# Substitutions in an antibody Fv modelled against a bacterial AAA family ATPase

The target was an AAA family ATPase from the Terrabacteria group, possibly a single domain of it: MSHGESFFRIAESQFRGNGLYFLDEPEAALSPQRQLALLRKICMCVKNGAQFFIVTHSPILLGIPYAQILSFDEDGIHVTEYEDTDSYLVTSLFINRREYILKQILEDEQSYN

The starting Fv, numbered sequentially along each chain: VH: QVQLVQSGAEVKKPGSSVKVSCKASGGDAVDVRSSWVRQAPGQGLEWMGWILTLTGKTNYAQKFQGRVIITADESSNTAYMELNSLKSEDTAVYYCAKGMVKFKALGDNVKITKSTIWGQGTMVTVSS VL: DIVLTQTPLSLPVSLGDQASISCRSSQSTLDIFGNNPLHWYLQKPGQSPKLLIYKASIRYSGVPDRFSGSGSGTDFTLKISRVEAEDLGVYFCSQEQRNYRSTFGAGTKLELK

A model of the two together, with the target as the first chain:
Amino acid sequence: MSHGESFFRIAESQFRGNGLYFLDEPEAALSPQRQLALLRKICMCVKNGAQFFIVTHSPILLGIPYAQILSFDEDGIHVTEYEDTDSYLVTSLFINRREYILKQILEDEQSYN
Amino acid sequence: QVQLVQSGAEVKKPGSSVKVSCKASGGDAVDVRSSWVRQAPGQGLEWMGWILTLTGKTNYAQKFQGRVIITADESSNTAYMELNSLKSEDTAVYYCAKGMVKFKALGDNVKITKSTIWGQGTMVTVSS
Amino acid sequence: DIVLTQTPLSLPVSLGDQASISCRSSQSTLDIFGNNPLHWYLQKPGQSPKLLIYKASIRYSGVPDRFSGSGSGTDFTLKISRVEAEDLGVYFCSQEQRNYRSTFGAGTKLELK
Repeated sequence: MSHGESFFRIAESQFRGNGLYFLDEPEAALSPQRQLALLRKICMCVKNGAQFFIVTHSPILLGIPYAQILSFDEDGIHVTEYEDTDSYLVTSLFINRREYILKQILEDEQSYN
Repeated sequence: QVQLVQSGAEVKKPGSSVKVSCKASGGDAVDVRSSWVRQAPGQGLEWMGWILTLTGKTNYAQKFQGRVIITADESSNTAYMELNSLKSEDTAVYYCAKGMVKFKALGDNVKITKSTIWGQGTMVTVSS
Repeated sequence: DIVLTQTPLSLPVSLGDQASISCRSSQSTLDIFGNNPLHWYLQKPGQSPKLLIYKASIRYSGVPDRFSGSGSGTDFTLKISRVEAEDLGVYFCSQEQRNYRSTFGAGTKLELK
């Protein structure tokens, strides 16, 4: 059994409707479909009064509705819209402009030694 | 280098509409957001709205809500701003500004560079 | 929307003078993380605006160090330590909300006496 499947089962059984939860990269080893299932479970718990603090790189989990997104970069901590997160930008551009991005990253700099 | 080229100057009568284009050409960066800002003669800058290129989601300044339509054509890297029911106070230079993203390999990593590039401006004159 | 008030509207100078331009915001621009998304632009006749200072105090790449920005909250200042001929034009402050909605000040014309 993969590590990601074990995490999903444990998290599902532990969530209660009025708890406070801290999740650190809960998407680890989860398929996109299983990340949607986790997102649904989190949203159901929030509707019942739970609060979640989630550290994630997942463009799926960052898409949780009504969530405040904090971005950490060299200029500090910023509140960010979903469409402006690096996870969203990289993922959406790669999906929609795959050939272009592959060309850019696989054609090395001329000064590359 | 990416350049933004806007459509040419236009003279319009009150009550008509204008549609200004802004095309990104030359270079290797990807257009992710197009914003429109205008400047009446001798006046300051006025933000009108933006569009997200991939989703078509828009956000308009309250002053222009209902009169402005911002669109994008991803296949041609072109954004458009249409302003309806023109009045003499709409006489201005209309600028587009695009948020651009570039990906570059750097050793074992990929660097993401974000920048904003402005077009040359389009003069729209509204007179009777 | 946030109103930015610039003073003065016209600033006559001699070359080599120090210049100081003020921008006052109708609401604090300071976010909960200590950032001020207030920016300064220079527009020369017949040209599009060019970014000088972002986040109140950070010089954009290629901007000479004679330009400096300061301030926080509602009160911001752009200073030019020694005005050169290429610095003449109209200076705008702008603020940017997290959803990239923006407003601009009315501008300050830096001109020769």

All structures and outcomes here came from computational prediction, and none was measured at the bench.

## Trial 1. VH position 33

Lysine in place of VH Arg33, in CDR-H1, left predicted binding about the same, and the starting Fv remained the working design. The arginine had formed a salt bridge with the target's Asp84, whereas the lysine found no lasting partner. VL Arg98 also lost contact with target Val79. With a positive charge still present, the bridge itself seemed dispensable.

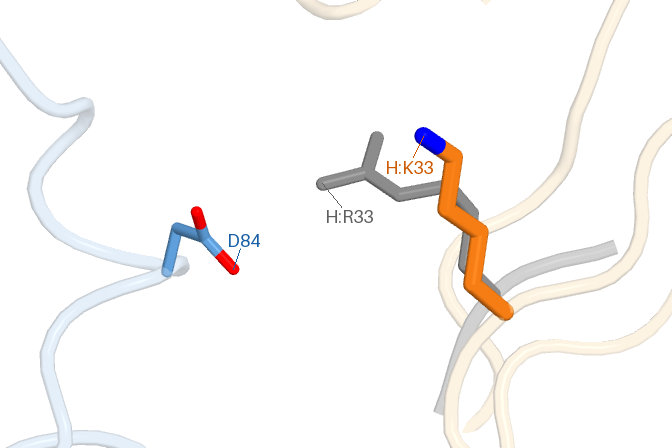
Lysine (orange) in place of VH Arg33 (gray), with the target's Asp84 (blue). Throughout, dashed lines are the polar contacts of just the one model drawn; the text follows the consensus of the predictions, so the two can differ.

## Trial 2. VH position 28

With asparagine in place of VH Asp28, in CDR-H1, predicted affinity was essentially unchanged, and the aspartate stayed. Both residues hydrogen-bonded through their backbone to the target's Tyr100 and rested against its Gln104. Neither contact requires a negative charge, which probably explains the tolerance.

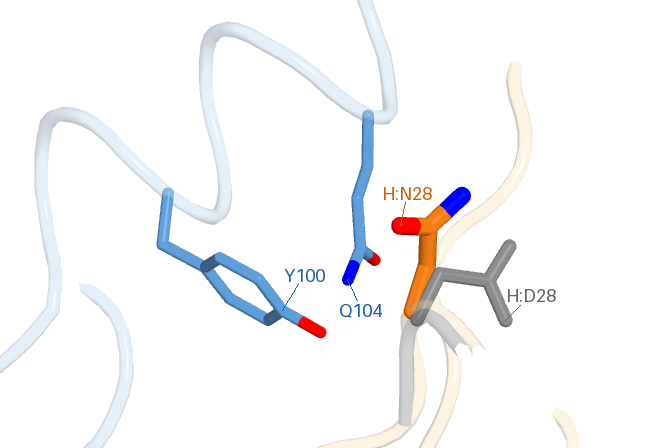
Asparagine in place of VH Asp28, with target Tyr100 and Gln104.

## Trial 3. VL position 33

Valine in place of VL Phe33, in CDR-L1, strengthened the modelled interaction and entered the working design. The phenylalanine had lain across the target's strand residues Leu70, Ile77 and Val79. Valine kept Leu70 and Ile77 and touched His78, while VL Asp31 took over Val79. VL Arg98 also gained contact with target Glu81 and a hydrogen bond to the backbone of target Ala67. A compact hydrophobic side chain may have let the surrounding loops settle closer to the strands.

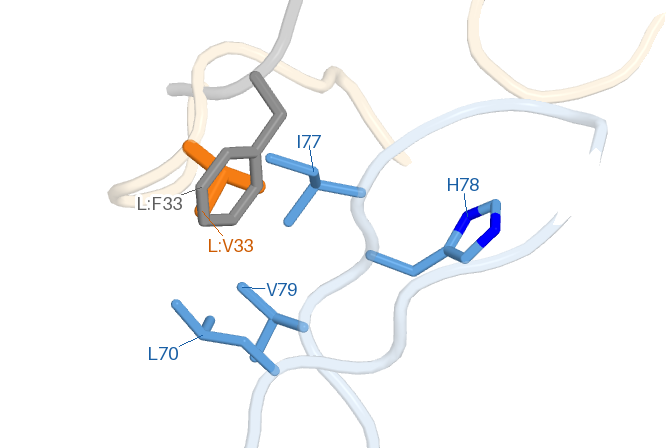
Valine in place of VL Phe33, with target Leu70, Ile77, His78 and Val79.

## Trial 4. VH position 28

The calculation was indifferent to glycine in place of VH Asp28, so it was not adopted. Contact with the target's Gln104 disappeared, but the backbone hydrogen bond to its Tyr100 survived, as it could without a side chain. Salt bridges from VH Lys57 to target Glu83 and from VH Glu74 to target Arg97 also lapsed, along with the VL Arg98 bond to target Ala67, at no evident cost.

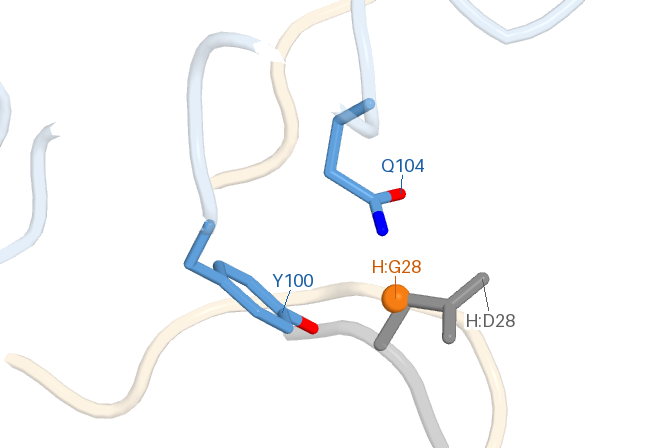
Glycine in place of VH Asp28, with target Tyr100 and Gln104.

## Trial 5. VL position 33

Predicted binding was weaker with tyrosine in place of VL Val33, and valine was retained. The tyrosine reached the target's Leu70 and Ile77 but not His78, and VL Asp31 lost target Val79. Farther off, VH Asp28 left target Gln104, and VH Lys114 lost a hydrogen bond to the backbone of target Asp84. A new salt bridge between VL Lys55 and target Asp75 did not compensate. Both aromatics had now fared worse than valine, suggesting that a ring was too bulky here.

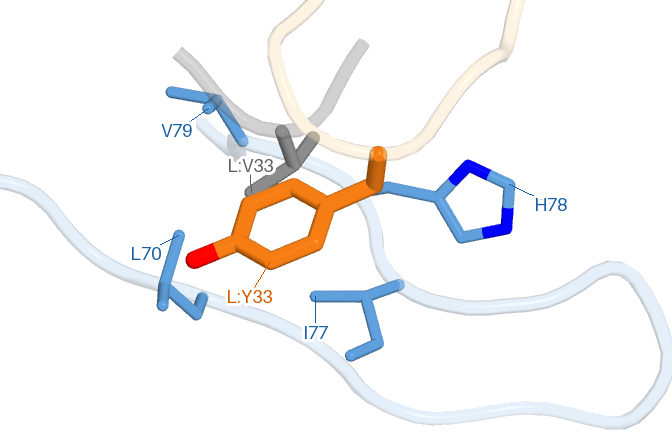
Tyrosine in place of VL Val33, with target Leu70, Ile77, His78 and Val79.

## Trial 6. VH position 55

Serine in place of VH Thr55, in CDR-H2, made no appreciable difference to predicted affinity and was set aside. Either residue only grazed the target's Tyr88, so the threonine's methyl group presumably contributed little. The bond from VH Lys114 to the target's Asp84 backbone dropped out again, this time without a penalty.

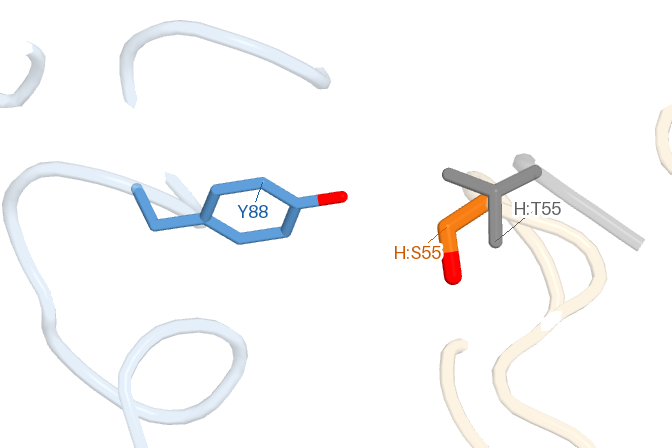
Serine in place of VH Thr55, with target Tyr88.

## Trial 7. VH position 101

With isoleucine in place of VH Val101, in CDR-H3, the modelled interaction held level, and the working design kept valine. Valine touched Leu93 on the target's helical face, and the larger isoleucine reached Leu89 as well. However, VH Lys114 and VL Tyr100 both lost hydrogen bonds to target Asp84, which may have offset the extra hydrophobic contact.

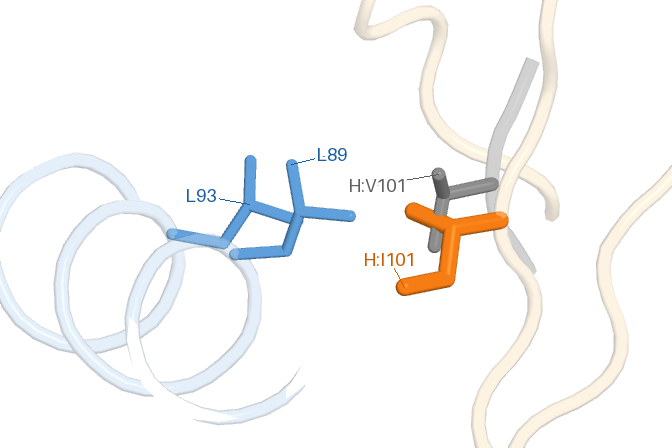
Isoleucine in place of VH Val101, with target Leu89 and Leu93.

## Trial 8. VH position 29

Asparagine in place of VH Ala29, in CDR-H1, was neither favored nor disfavored by the calculation and was not kept. Like alanine, it merely brushed the target's Tyr100, and its amide found no partner on the target. VH Lys114 lost its bond to the target's Asp84 backbone, and VL Arg98 lost target Glu81, with little consequence.

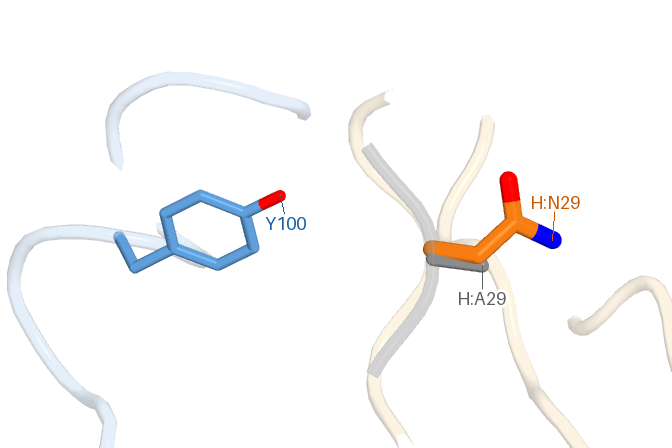
Asparagine in place of VH Ala29, with target Tyr100.

## Trial 9. VH position 57

Predicted binding stayed much the same with histidine in place of VH Lys57, in CDR-H2, so lysine remained. The shorter, largely uncharged histidine gave up the salt bridge to the target's Glu83 and made no persistent contact, while VH Lys114 picked up target Leu89. As in trial 4, this bridge appeared to be worth little.

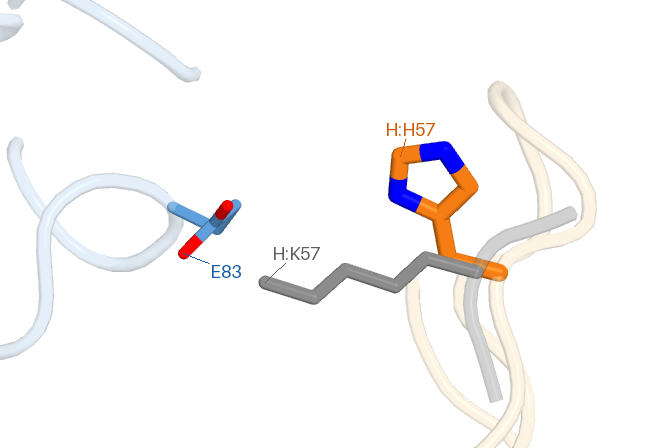
Histidine in place of VH Lys57, with target Glu83.

## Trial 10. VH position 112

Proline in place of VH Ile112, in CDR-H3, gave comparable predicted affinity and was not carried forward. Its nonpolar ring sat against the target's Asp86 and Val90 just as isoleucine had, apparently an adequate replacement. Elsewhere, VH Asp28 exchanged packing against target Gln104 for a backbone hydrogen bond to it, VH Lys114 reached target Leu89, and the VH Lys57 bridge to target Glu83 opened.

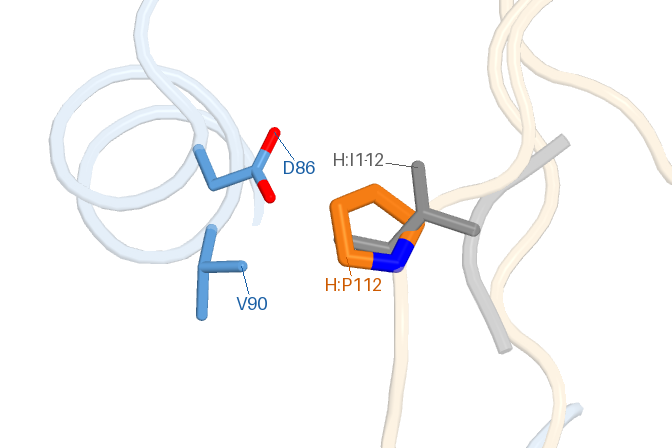
Proline in place of VH Ile112, with target Asp86 and Val90.

## Trial 11. VL position 32

Leucine in place of VL Ile32, in CDR-L1, scarcely moved the modelled interaction, and isoleucine stayed. Both isomers touched Gln68 in a target loop, and leucine extended to target Val79, while VL Arg98 lost target Glu81. Changing the branching seemed to redistribute contacts without improving the overall fit.

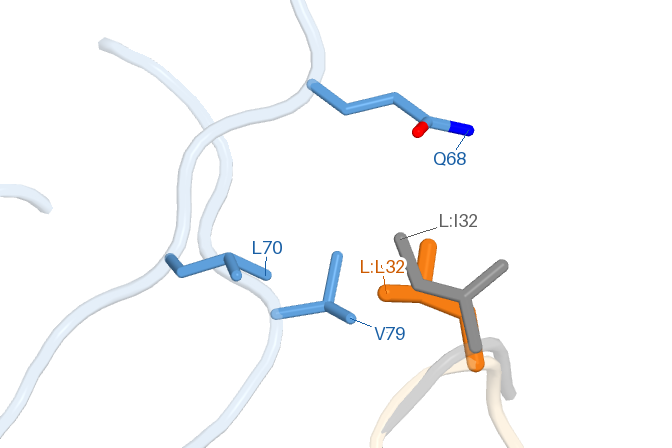
Leucine in place of VL Ile32, with target Gln68, Leu70 and Val79.

## Trial 12. VH position 29

With proline in place of VH Ala29, predicted binding was effectively unaltered, as was the working design. Proline had the same glancing contact with the target's Tyr100, and nothing else shifted. Alanine, asparagine and proline were thus interchangeable, as might be expected at the rim of an interface.

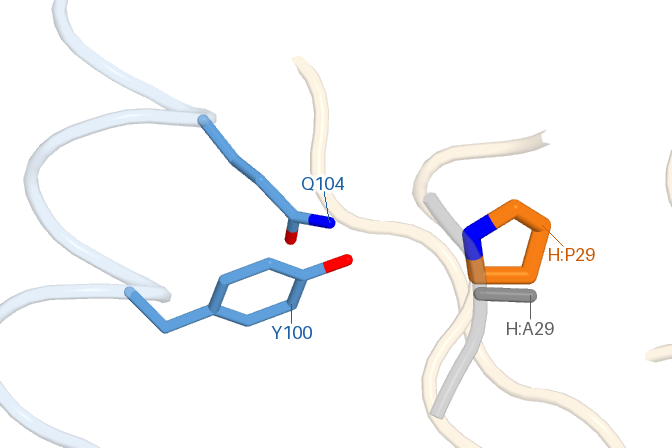
Proline in place of VH Ala29, with target Tyr100 and Gln104.

## Trial 13. VL position 99

Glycine in place of VL Asn99, in CDR-L3, raised predicted affinity and joined VL Val33 in the working design. The asparagine had only skimmed the target's Glu81, whereas glycine hydrogen-bonded to it through the backbone. Glycine permits conformations that strain other residues, and this may have let the loop turn toward the glutamate. VH Lys114 also gained target Leu89, although VH Lys57 lost its bridge to target Glu83 and VL Arg98 its bond to target Ala67.

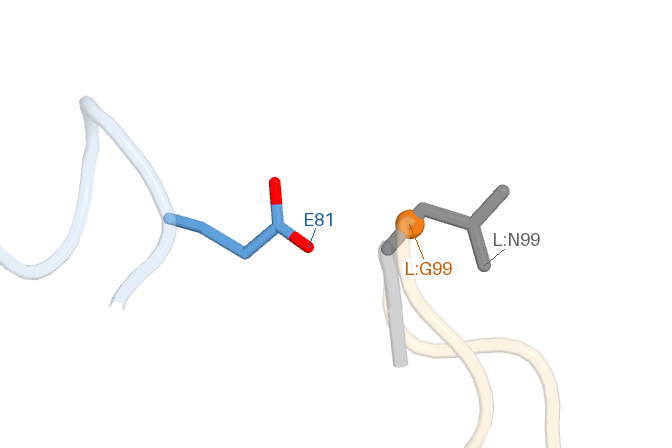
Glycine in place of VL Asn99, with target Glu81.

## Trial 14. VL position 100

The calculation favored arginine in place of VL Tyr100, in CDR-L3, and the working design took it up. The tyrosine had leaned against the target's Glu81 and Asp84 and hydrogen-bonded to the latter. Arginine formed a salt bridge with Asp84 instead, and its charge plausibly suited this acidic stretch better than a neutral ring. VH Lys57 regained its bridge to target Glu83, while VL Arg98 lost one to target Glu81.

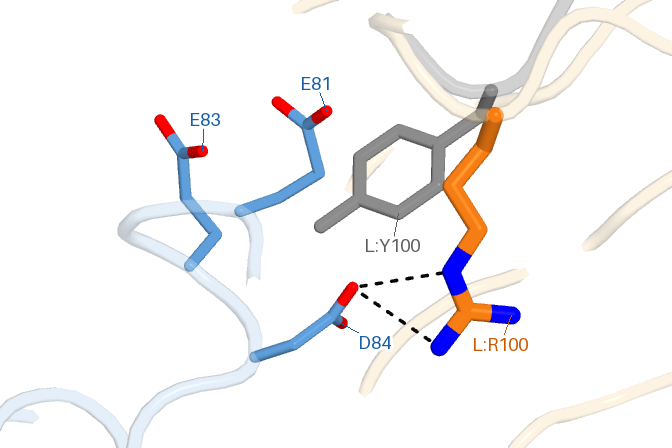
Arginine in place of VL Tyr100, with target Glu81, Glu83 and Asp84.

## Trial 15. VL position 97

Leucine in place of VL Gln97, in CDR-L3, weakened the modelled interaction and was dropped. Neither residue held any contact with the target, so direct contacts could not explain the result. The backbone hydrogen bond from VL Gly99 to target Glu81 did disappear, hinting that the polar glutamine helped maintain the loop's shape.

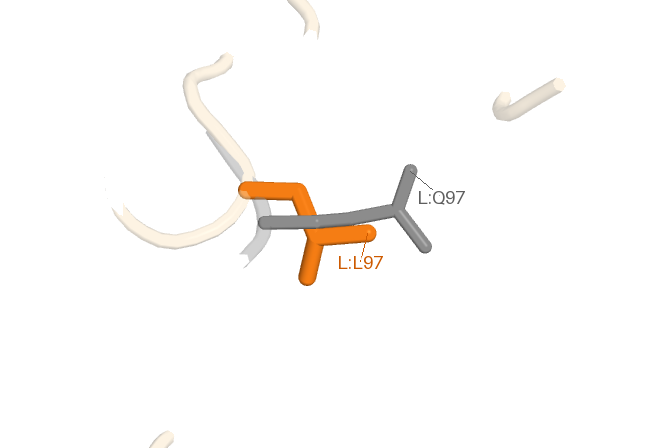
Leucine in place of VL Gln97, with no target residue near enough to show.

## Trial 16. VH position 33

With glutamate in place of VH Arg33, predicted affinity was lower, and arginine was retained. The salt bridge to the target's Asp84 vanished, and a restored bridge from VL Arg98 to target Glu81 did not make up for the change. Lysine had lost the same Asp84 bridge harmlessly in trial 1, albeit in an earlier design. The likelier problem was therefore a negative charge placed near an acidic surface.

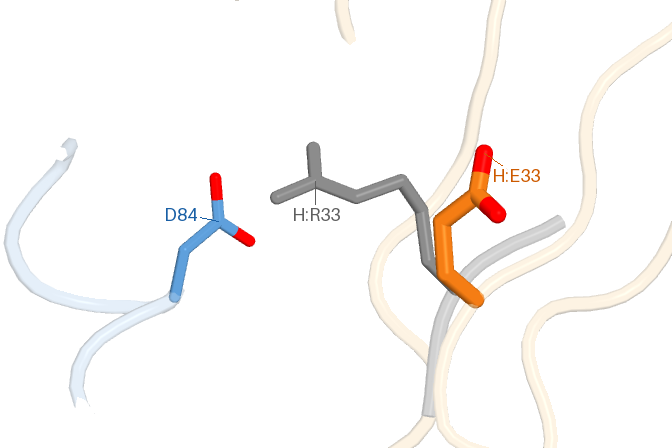
Glutamate in place of VH Arg33, with target Asp84.

## Trial 17. VL position 98

Tyrosine in place of VL Arg98, in CDR-L3, was disfavored by the calculation and was not adopted. The arginine had only fleeting contact with the target's Gln68 and Glu81. Tyrosine settled against target Val79, but VH Ile112 lost target Leu89. These contacts did not clearly account for the decline, though removing a positive charge near Glu81 may have contributed.

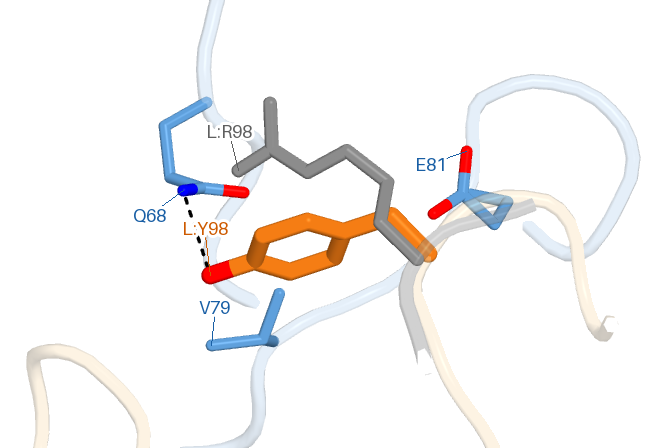
Tyrosine in place of VL Arg98, with target Gln68, Val79 and Glu81.

## The final design

The best design was the one reached in trial 14, with valine in place of VL Phe33, glycine in place of VL Asn99 and arginine in place of VL Tyr100. Its predicted binding was far stronger than that of the starting Fv, although the modelled interface was only moderately confident.

Final sequence: VH: QVQLVQSGAEVKKPGSSVKVSCKASGGDAVDVRSSWVRQAPGQGLEWMGWILTLTGKTNYAQKFQGRVIITADESSNTAYMELNSLKSEDTAVYYCAKGMVKFKALGDNVKITKSTIWGQGTMVTVSS VL: DIVLTQTPLSLPVSLGDQASISCRSSQSTLDIVGNNPLHWYLQKPGQSPKLLIYKASIRYSGVPDRFSGSGSGTDFTLKISRVEAEDLGVYFCSQEQRGRRSTFGAGTKLELK

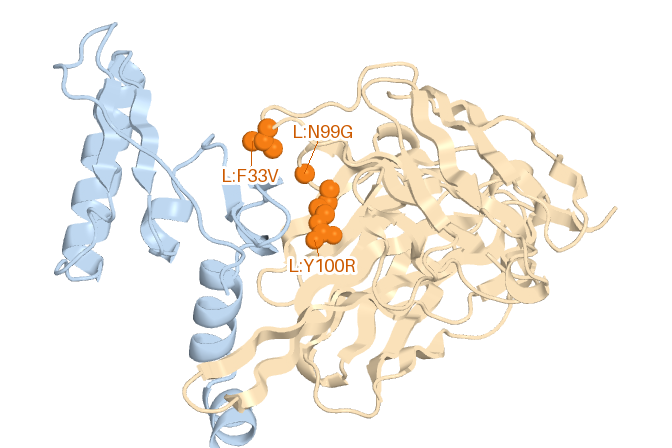
The whole final complex, with the target pale blue, the Fv pale orange and the side chains that differ from the start as orange spheres.

## What the predictions favored against this target

The target's helical face, around Leu89, Val90, Leu93, Ile101 and Ile105, was covered mainly by hydrophobic side chains: VH Val32, Leu54, Val101, Phe103, Ala105, Val110 and Ile112. Most were never varied, so their individual importance was untested. The nonpolar exchanges at VH 101 and 112 were neutral, as were the substitutions at VH 28, 29, 55 and 57 and VL 32.

Against the target's strand residues Leu70, Ile77 and His78, the predictions favored a small, branched hydrophobic residue at VL 33, with valine preferred to either aromatic tried.

Along the acidic stretch from target Glu81 to Asp86, they favored positive charge and an accessible backbone: arginine at VL 100 paired with Asp84, and glycine at VL 99 bonded to Glu81. They also supported keeping a basic residue at VH 33, arginine at VL 98 and glutamine at VL 97, even though the last never held the target directly. The choices to avoid, by these calculations, were a bulky ring at VL 33, an acid at VH 33, tyrosine at VL 98 and leucine at VL 97.